Student: One aspartate on this ArsR family transcriptional regulator from Comamonadaceae meets both CDR1 and CDR3 of a designed nanobody.

The target is: MEPALSDALAGHDSTGRTSRTSPIPLNVAAGFLQAMASPVRLRVIAALRGQEKNVSQLLAEIPSSQPNMSQHLAMLHKAGIVKRRRQGASMYYSIADGDAGDMCLGVCAQIF

The starting binder is: EVQLVESGGGLVQAGGSLRLSCVASGIDISKRAMAWYRQPPGNERDWVATIMSQLTFYADSVKGRFTVSRDNAKNTLYLQMNSLEPEDTATYYCWDWRTQIWGQGTLVTVSS

Computed backbone of the complex, before any changes:
């Protein structure tokens, strides 16, 4: 059983009210998509599909500064799109396996 | 099997506060998009609030007064309701997006 993004948008009318079977309102869906709405964050998501990476590994693939990358990773983590695991002095990131991570992978499968 | 059980409803004076609980079993709520809905007497079920990871979303009618949160250790979703108004009178339902399952509801009555 998995919710698809299309199911999250189904049954919701333009007033923001949901019907008896409606999923998450469109303003909730828009807020989630806004968390992904950055070329840098989309490149991070692509780089983390199927593997975990630390900040140094991400910076090797994605032009940015360490503070900017850390800020983008914090935004993705807050949205539940990525999870993190500490190993020694390094923090490793990967796509989270909850609802937000699953929705992100579903959207990315349609784009990339 | 997923079950959602709401509690904490009751009679409260306008301006008062109440906290609703939704105890979940069969799912790990820390990874779920979950929501509160309410059904005023004689009306359709309306969206109240959603939590997804650390992101929270609220209907305009409750912003600043209601707070959705969760306690992952107790696998429990909360709705803190402050500055209650008679228009908040409704049966409140907990909802899990992935399974589309509703709780049984808990009645909140706000008297003027």
């Amino acid at each position: 059983m998995e919710p698809a993004l299309s199911d999250a948008l189904a049954g919701h009318d333009s007033t923001g009210r949901t019907s008896r079977t409606s999923p998450i309102p469109l303003n909730v869906a828009a807020g989630f998509l806004q968390a992904m709405a950055s070329p840098v964050r989309l490149r991070v998501i692509a780089a983390l599909r199927g593997q975990e990476k630390n900040v140094s590994q991400l910076l090797a693939e994605i032009p940015s500064s360490q503070p900017n990358m850390s800020q983008h990773l914090a935004m993705l983590h807050k949205a539940g799109i990525v999870k993190r695991r500490r190993q020694g002095a390094s923090m490793y990131y990967s796509i989270a396996d909850g609802d937000a991570g699953d929705m992100c992978l579903g959207v990315c499968a349609q784009i990339f | 099997e997923v079950q959602l059980v709401e509690s904490g409803g009751g009679l409260v004076q306008a301006g008062g506060s109440l906290r609703l609980s939704c105890v979940a079993s069969g799912i790990d709520i820390s990874k779920r998009a979950m929501a509160w809905y309410r059904q005023p007497p004689g009306n359709e079920r309306d969206w109240v609030a959603t939590i997804m990871s650390q992101l929270t979303f609220y209907a305009d009618s409750v912003k600043g007064r209601f707070t959705v949160s969760r306690d992952n250790a107790k696998n429990t979703l909360y709705l803190q309701m402050n500055s209650l108004e008679p228009e908040d009178t409704a049966t409140y339902y907990c909802w899990d997006w992935r399974t589309q399952i509703w709780g049984q509801g808990t009645l909140v009555t706000v008297s003027s």

What surrounds that aspartate?

Tutor: It is target D99, numbering each chain sequentially rather than by an antibody scheme. It hydrogen-bonds to the backbone of binder K31 and A33 and forms a salt bridge with R98. CDR2 covers target V28, G31, F32 and K78 through G80. All structures and outcomes here come from computation, not measurement. Each round is compared with the baseline, the best design so far.

Student: Does F57P in CDR2 leave binding better or worse?

Tutor: Worse, by prediction. Binder F57 rests on target V28 and G31, whereas the variant has no reliable pose. Proline removes the aromatic ring and may distort the backbone.

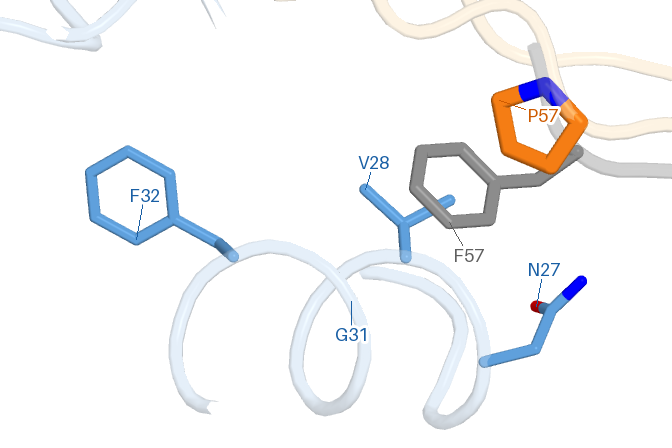
F57P near target V28 and G31, with the old side chain gray, the new one orange and target residues blue. Dashes in these pictures mark polar contacts in a single prediction; the description keeps to bonds found in a majority of the models.

Student: Following A33R in CDR1 and R98Q in CDR3, how does the binder compare?

Tutor: It is predicted to bind worse, and cannot be placed with confidence. Glutamine lacks the charge that pairs binder R98 with target D99 and D102, and arginine may crowd alanine's spot against D99. Either could be responsible.

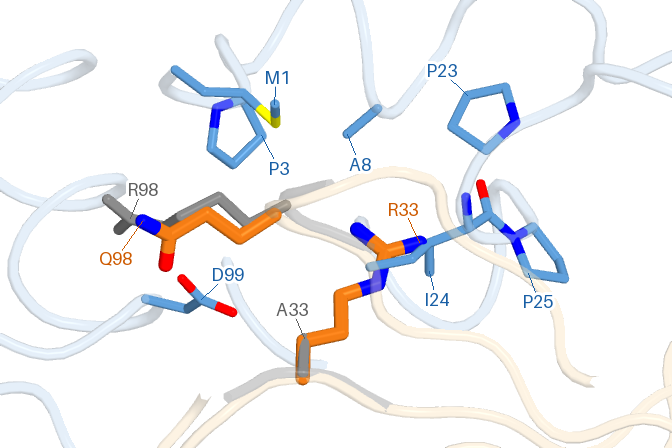
A33R and R98Q laid onto the earlier pose, with target I24, P25 and D99.

Student: If the binder carried S53T in CDR2, would binding get stronger?

Tutor: No, it is expected to weaken. Serine hydrogen-bonds to the backbone of target K78 and G80. Threonine's extra methyl may fit poorly, but its pose is too uncertain to tell.

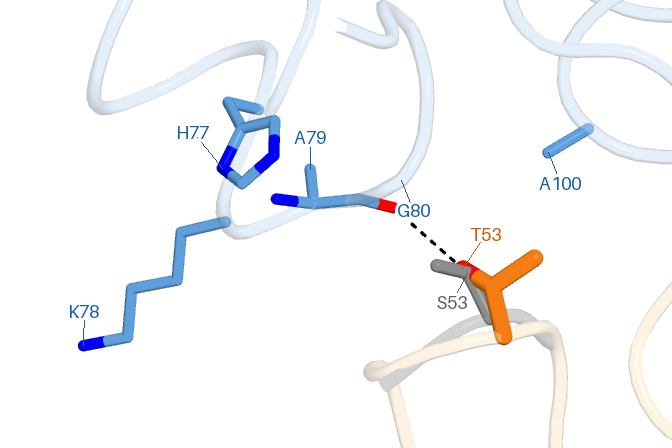
S53T beside target K78, A79 and G80.

Student: How does T50V in CDR2 change affinity?

Tutor: It probably lowers it, the predictions say. Threonine lies against target V28. Valine is similar in size, and without a dependable pose the loss goes unexplained.

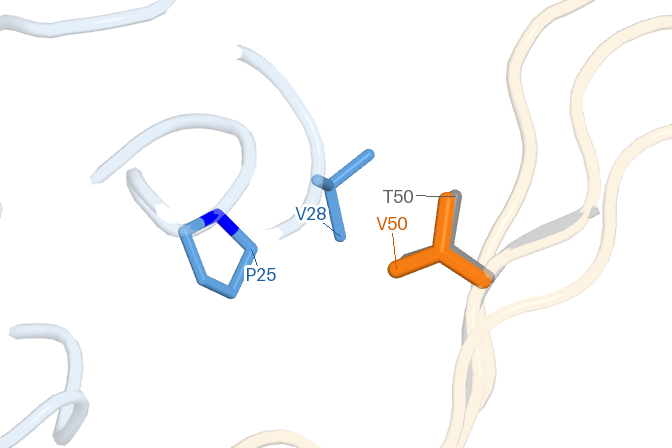
T50V laid onto the earlier pose, near target P25 and V28.

Student: How do S53G and F57Y alter the interaction?

Tutor: The modelled interaction is greatly enhanced, and this becomes the baseline. Glycine gives up serine's hydrogen bonds, tyrosine keeps the ring on target V28 and G31, and the pose shifts. Glycine may let CDR2 settle differently, though this round cannot separate the substitutions.

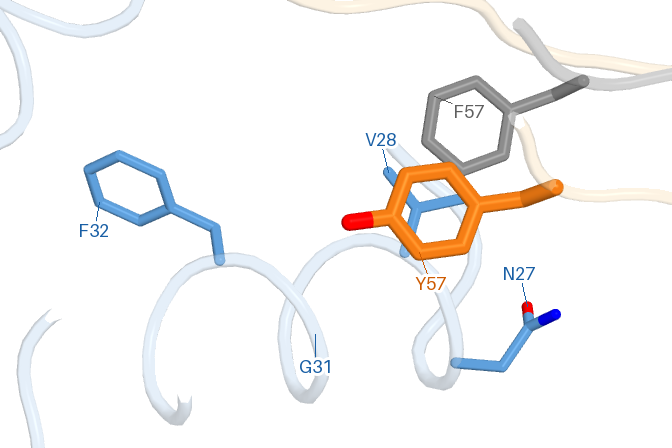
F57Y with target N27, V28, G31 and F32.

Student: Does Y57L weaken or strengthen the grip?

Tutor: It sharply weakens the predicted grip. Tyrosine covers target V28 and G31, while leucine yields no trustworthy pose. A flat ring probably suits the helix surface that G31 leaves exposed.

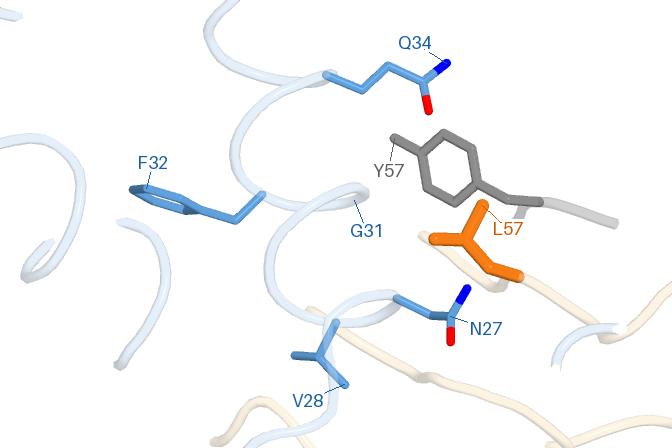
Y57L with target V28, G31 and Q34.

Student: Do A33I and Q54E leave binding better or worse?

Tutor: Better in the model, so both are carried forward. Isoleucine retains the backbone bond to target D99 and adds hydrophobic contact with I24 and M103. In CDR2, glutamate holds target K78 as glutamine does, while framework W47 loses target V28. The new packing is a plausible cause, but is not isolated here.

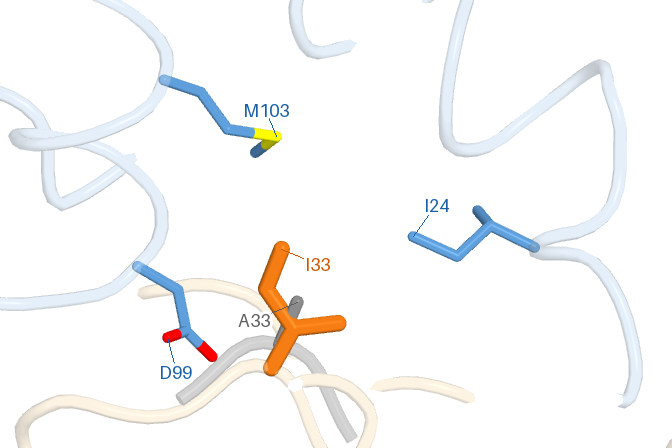
A33I among target I24, D99 and M103.

Student: Following R32K in CDR1 and M52I in CDR2, how does it compare?

Tutor: It is predicted to bind comparably, so the baseline stays. Lysine forms a salt bridge with target D99, which binder R32 only grazes, and position 52 trades target A100 for V28 while keeping F32. Binder W47 regains V28, but R98 packs less against D99. Gains and losses may cancel.

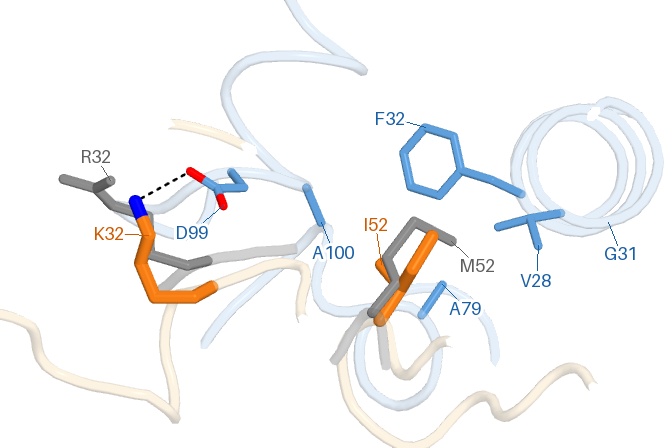
M52I and R32K with target V28, F32, D99 and A100.

Student: With Y57W, would binding get stronger?

Tutor: No, computed binding stays about the same, and tyrosine remains. In this baseline, tyrosine contacts target N27 and V28. Tryptophan adds G31 and a hydrogen bond to the N27 backbone, to no evident benefit.

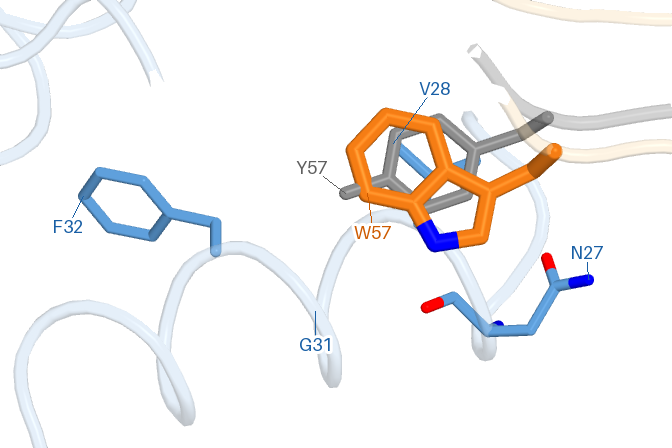
Y57W beside target N27, V28 and G31.

Student: How does T50G change affinity?

Tutor: It raises predicted affinity and joins the baseline. Position 50 nearly lets go of target V28, but binder M52 gains V28 and A79, and binder W95 reaches target P25. Binder K31 loses target G98. Removing the side chain may let its neighbours settle closer.

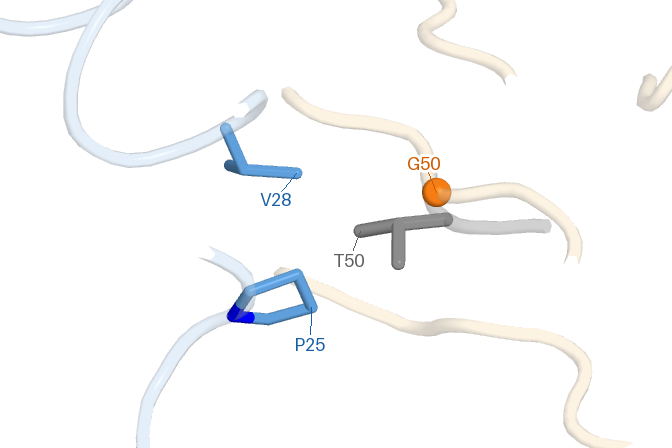
T50G near target P25 and V28.

Student: How do G53R and Y57S alter the interaction?

Tutor: The computed interaction is greatly diminished. Arginine adds a hydrogen bond to target H77 and packing along K78 through G80. Serine keeps N27 but loses V28 and G31, and binder M52 also leaves V28. Losing the ring is a likely cost, though arginine may contribute.

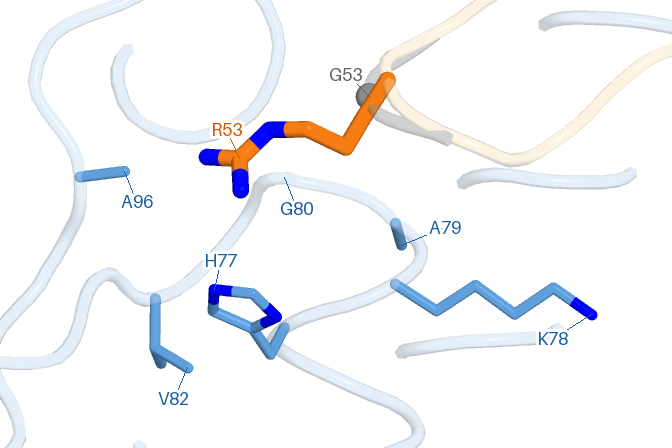
G53R with target H77, K78, A79 and G80.

Student: Do Y57G and, in CDR3, W97F weaken or strengthen the grip?

Tutor: They weaken the modelled grip severely. Glycine merely brushes target N27, leaving V28 and G31. Phenylalanine keeps target I24 but loses tryptophan's reach to D99 and M103. Both patches shrink, so the blame cannot be assigned.

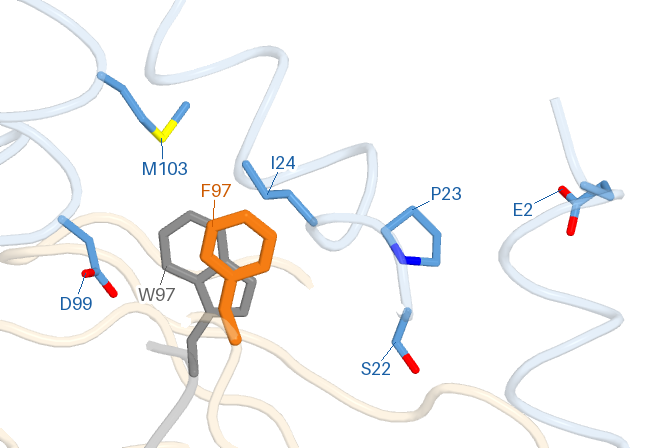
W97F with target I24, D99 and M103.

Student: Do R32S and M52F leave binding better or worse?

Tutor: Far worse, as predicted. Position 32 hardly meets target D99 either way, and phenylalanine trades target A100 for G31. A rigid ring may fit less well than flexible methionine, but the contacts do not explain so large a drop.

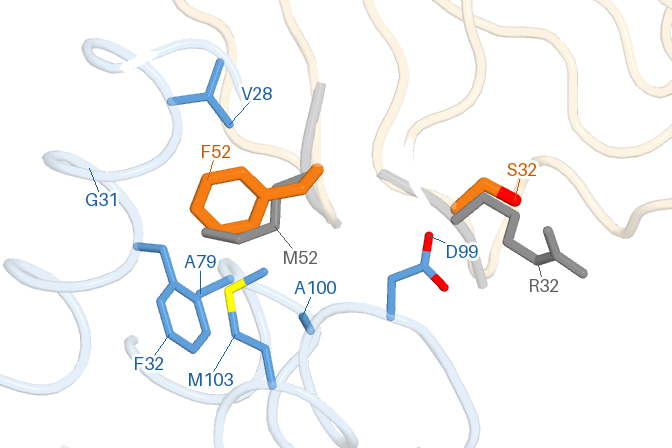
M52F and R32S with target G31, F32, D99 and A100.

Student: Following I33A and Y57F, how does it compare?

Tutor: It is expected to bind worse. Phenylalanine keeps tyrosine's contacts with target N27, V28 and G31, whereas alanine loses I24 and M103, making position 33 the likelier cause.

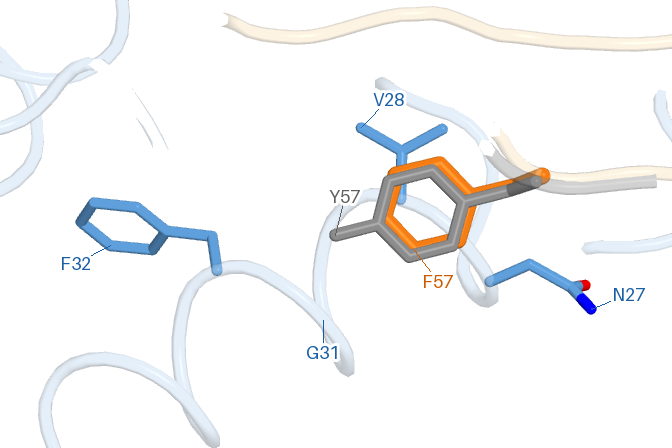
Y57F with target N27, V28 and G31.

Student: With I33V and, in CDR2, Y58F, would binding get stronger?

Tutor: No, predicted binding is about equal, and neither is kept. Valine loses target M103 but holds I24 and D99, which may suffice. Either ring at 58 only skims target N27.

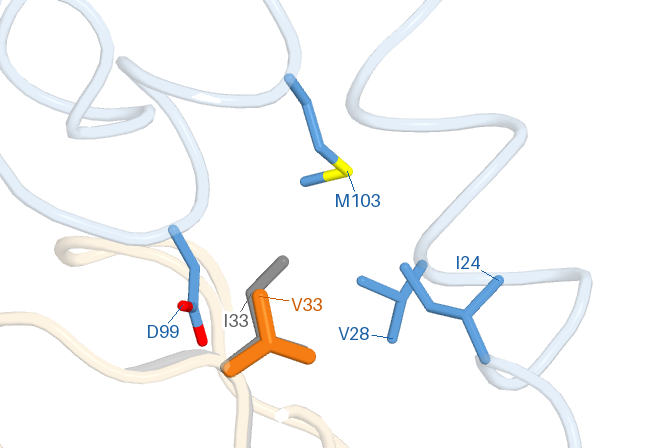
I33V among target I24, D99 and M103.

Student: How does Y57F alone change affinity?

Tutor: It probably leaves computed affinity unchanged, so tyrosine stays. Both rings cover target N27, V28 and G31, and the hydroxyl seems dispensable. That implicates I33A in the earlier loss. It also hints that S53G drives the large gain seen with F57Y, although the background differs.

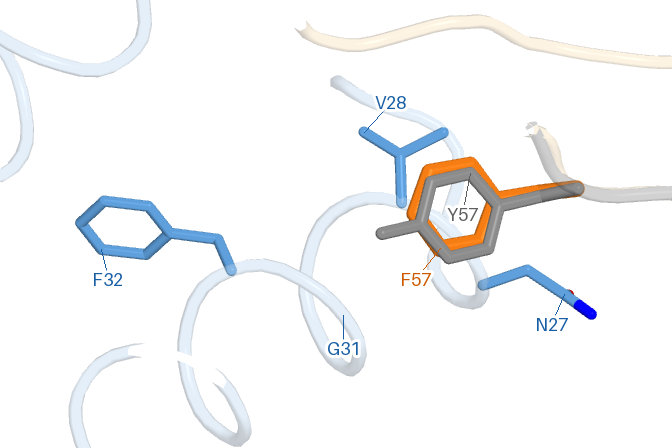
Y57F beside target N27, V28, G31 and F32.

Student: How do Y57R and R98A alter the interaction?

Tutor: The predicted interaction is diminished. Arginine at 57 loses target G31 but hydrogen-bonds to Q34, while alanine forfeits the salt bridges to target D99 and D102. Either loss could matter.

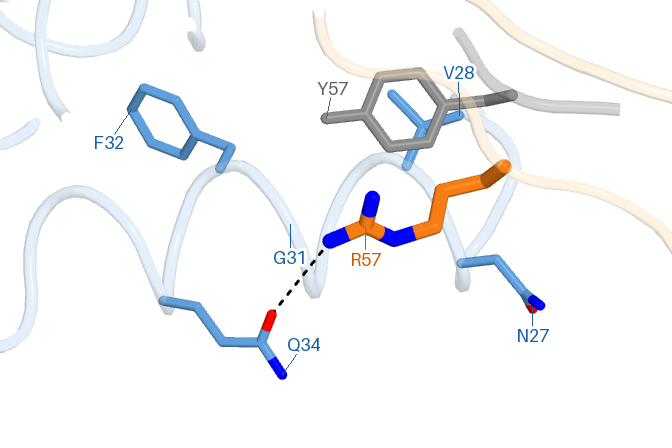
Y57R with target N27, V28, G31 and Q34.

Student: Does R32Y weaken or strengthen the grip?

Tutor: It weakens it in the model. Tyrosine presses on target D99, which arginine scarcely reaches, and the pose shifts, with binder Q100 now against target S22. Losing positive charge near an acidic patch may outweigh the added contact.

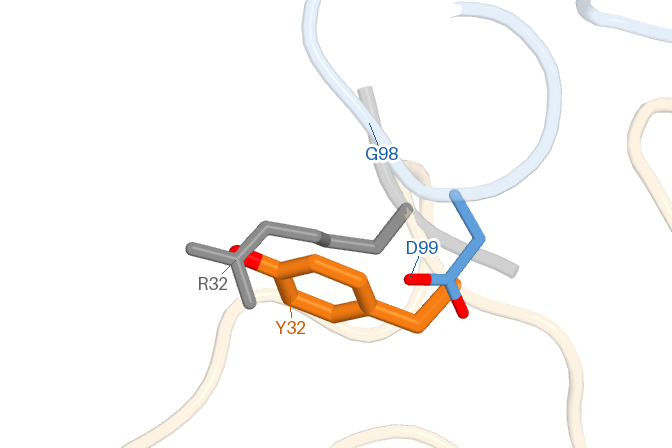
R32Y near target G98 and D99.

Student: Which design is best overall?

Tutor: The one carrying A33I, T50G, S53G, Q54E and F57Y, predicted to bind far better than the start: EVQLVESGGGLVQAGGSLRLSCVASGIDISKRIMAWYRQPPGNERDWVAGIMGELTYYADSVKGRFTVSRDNAKNTLYLQMNSLEPEDTATYYCWDWRTQIWGQGTLVTVSS

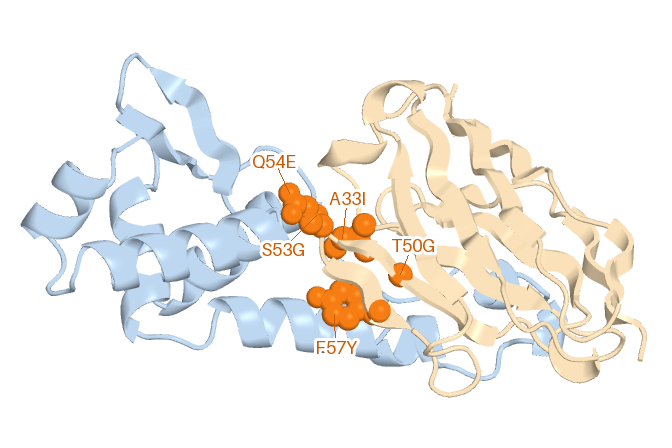
The whole final complex, with the target pale blue, the binder pale orange and side chains that differ from the start as orange spheres.

Student: What does this target want from a binder?

Tutor: The predictions favor an aromatic ring at binder 57, over target N27, V28 and G31, and a branched hydrophobic residue at 33, against target I24. They favor glycine at 50 and probably at 53, apparently to let CDR2 settle.

The best model also keeps flexible M52 against target V28 and F32, and large W97 against target I24 and M103. Positive side chains meet the acidic patch: binder K31 pairs with target D97, and binder R98 with target D99 and D102. Support for these is less direct, since K31 is never varied and the others change only in pairs.

The predictions argue against leucine, proline or tiny residues at 57, valine at 50, threonine at 53 and tyrosine at 32.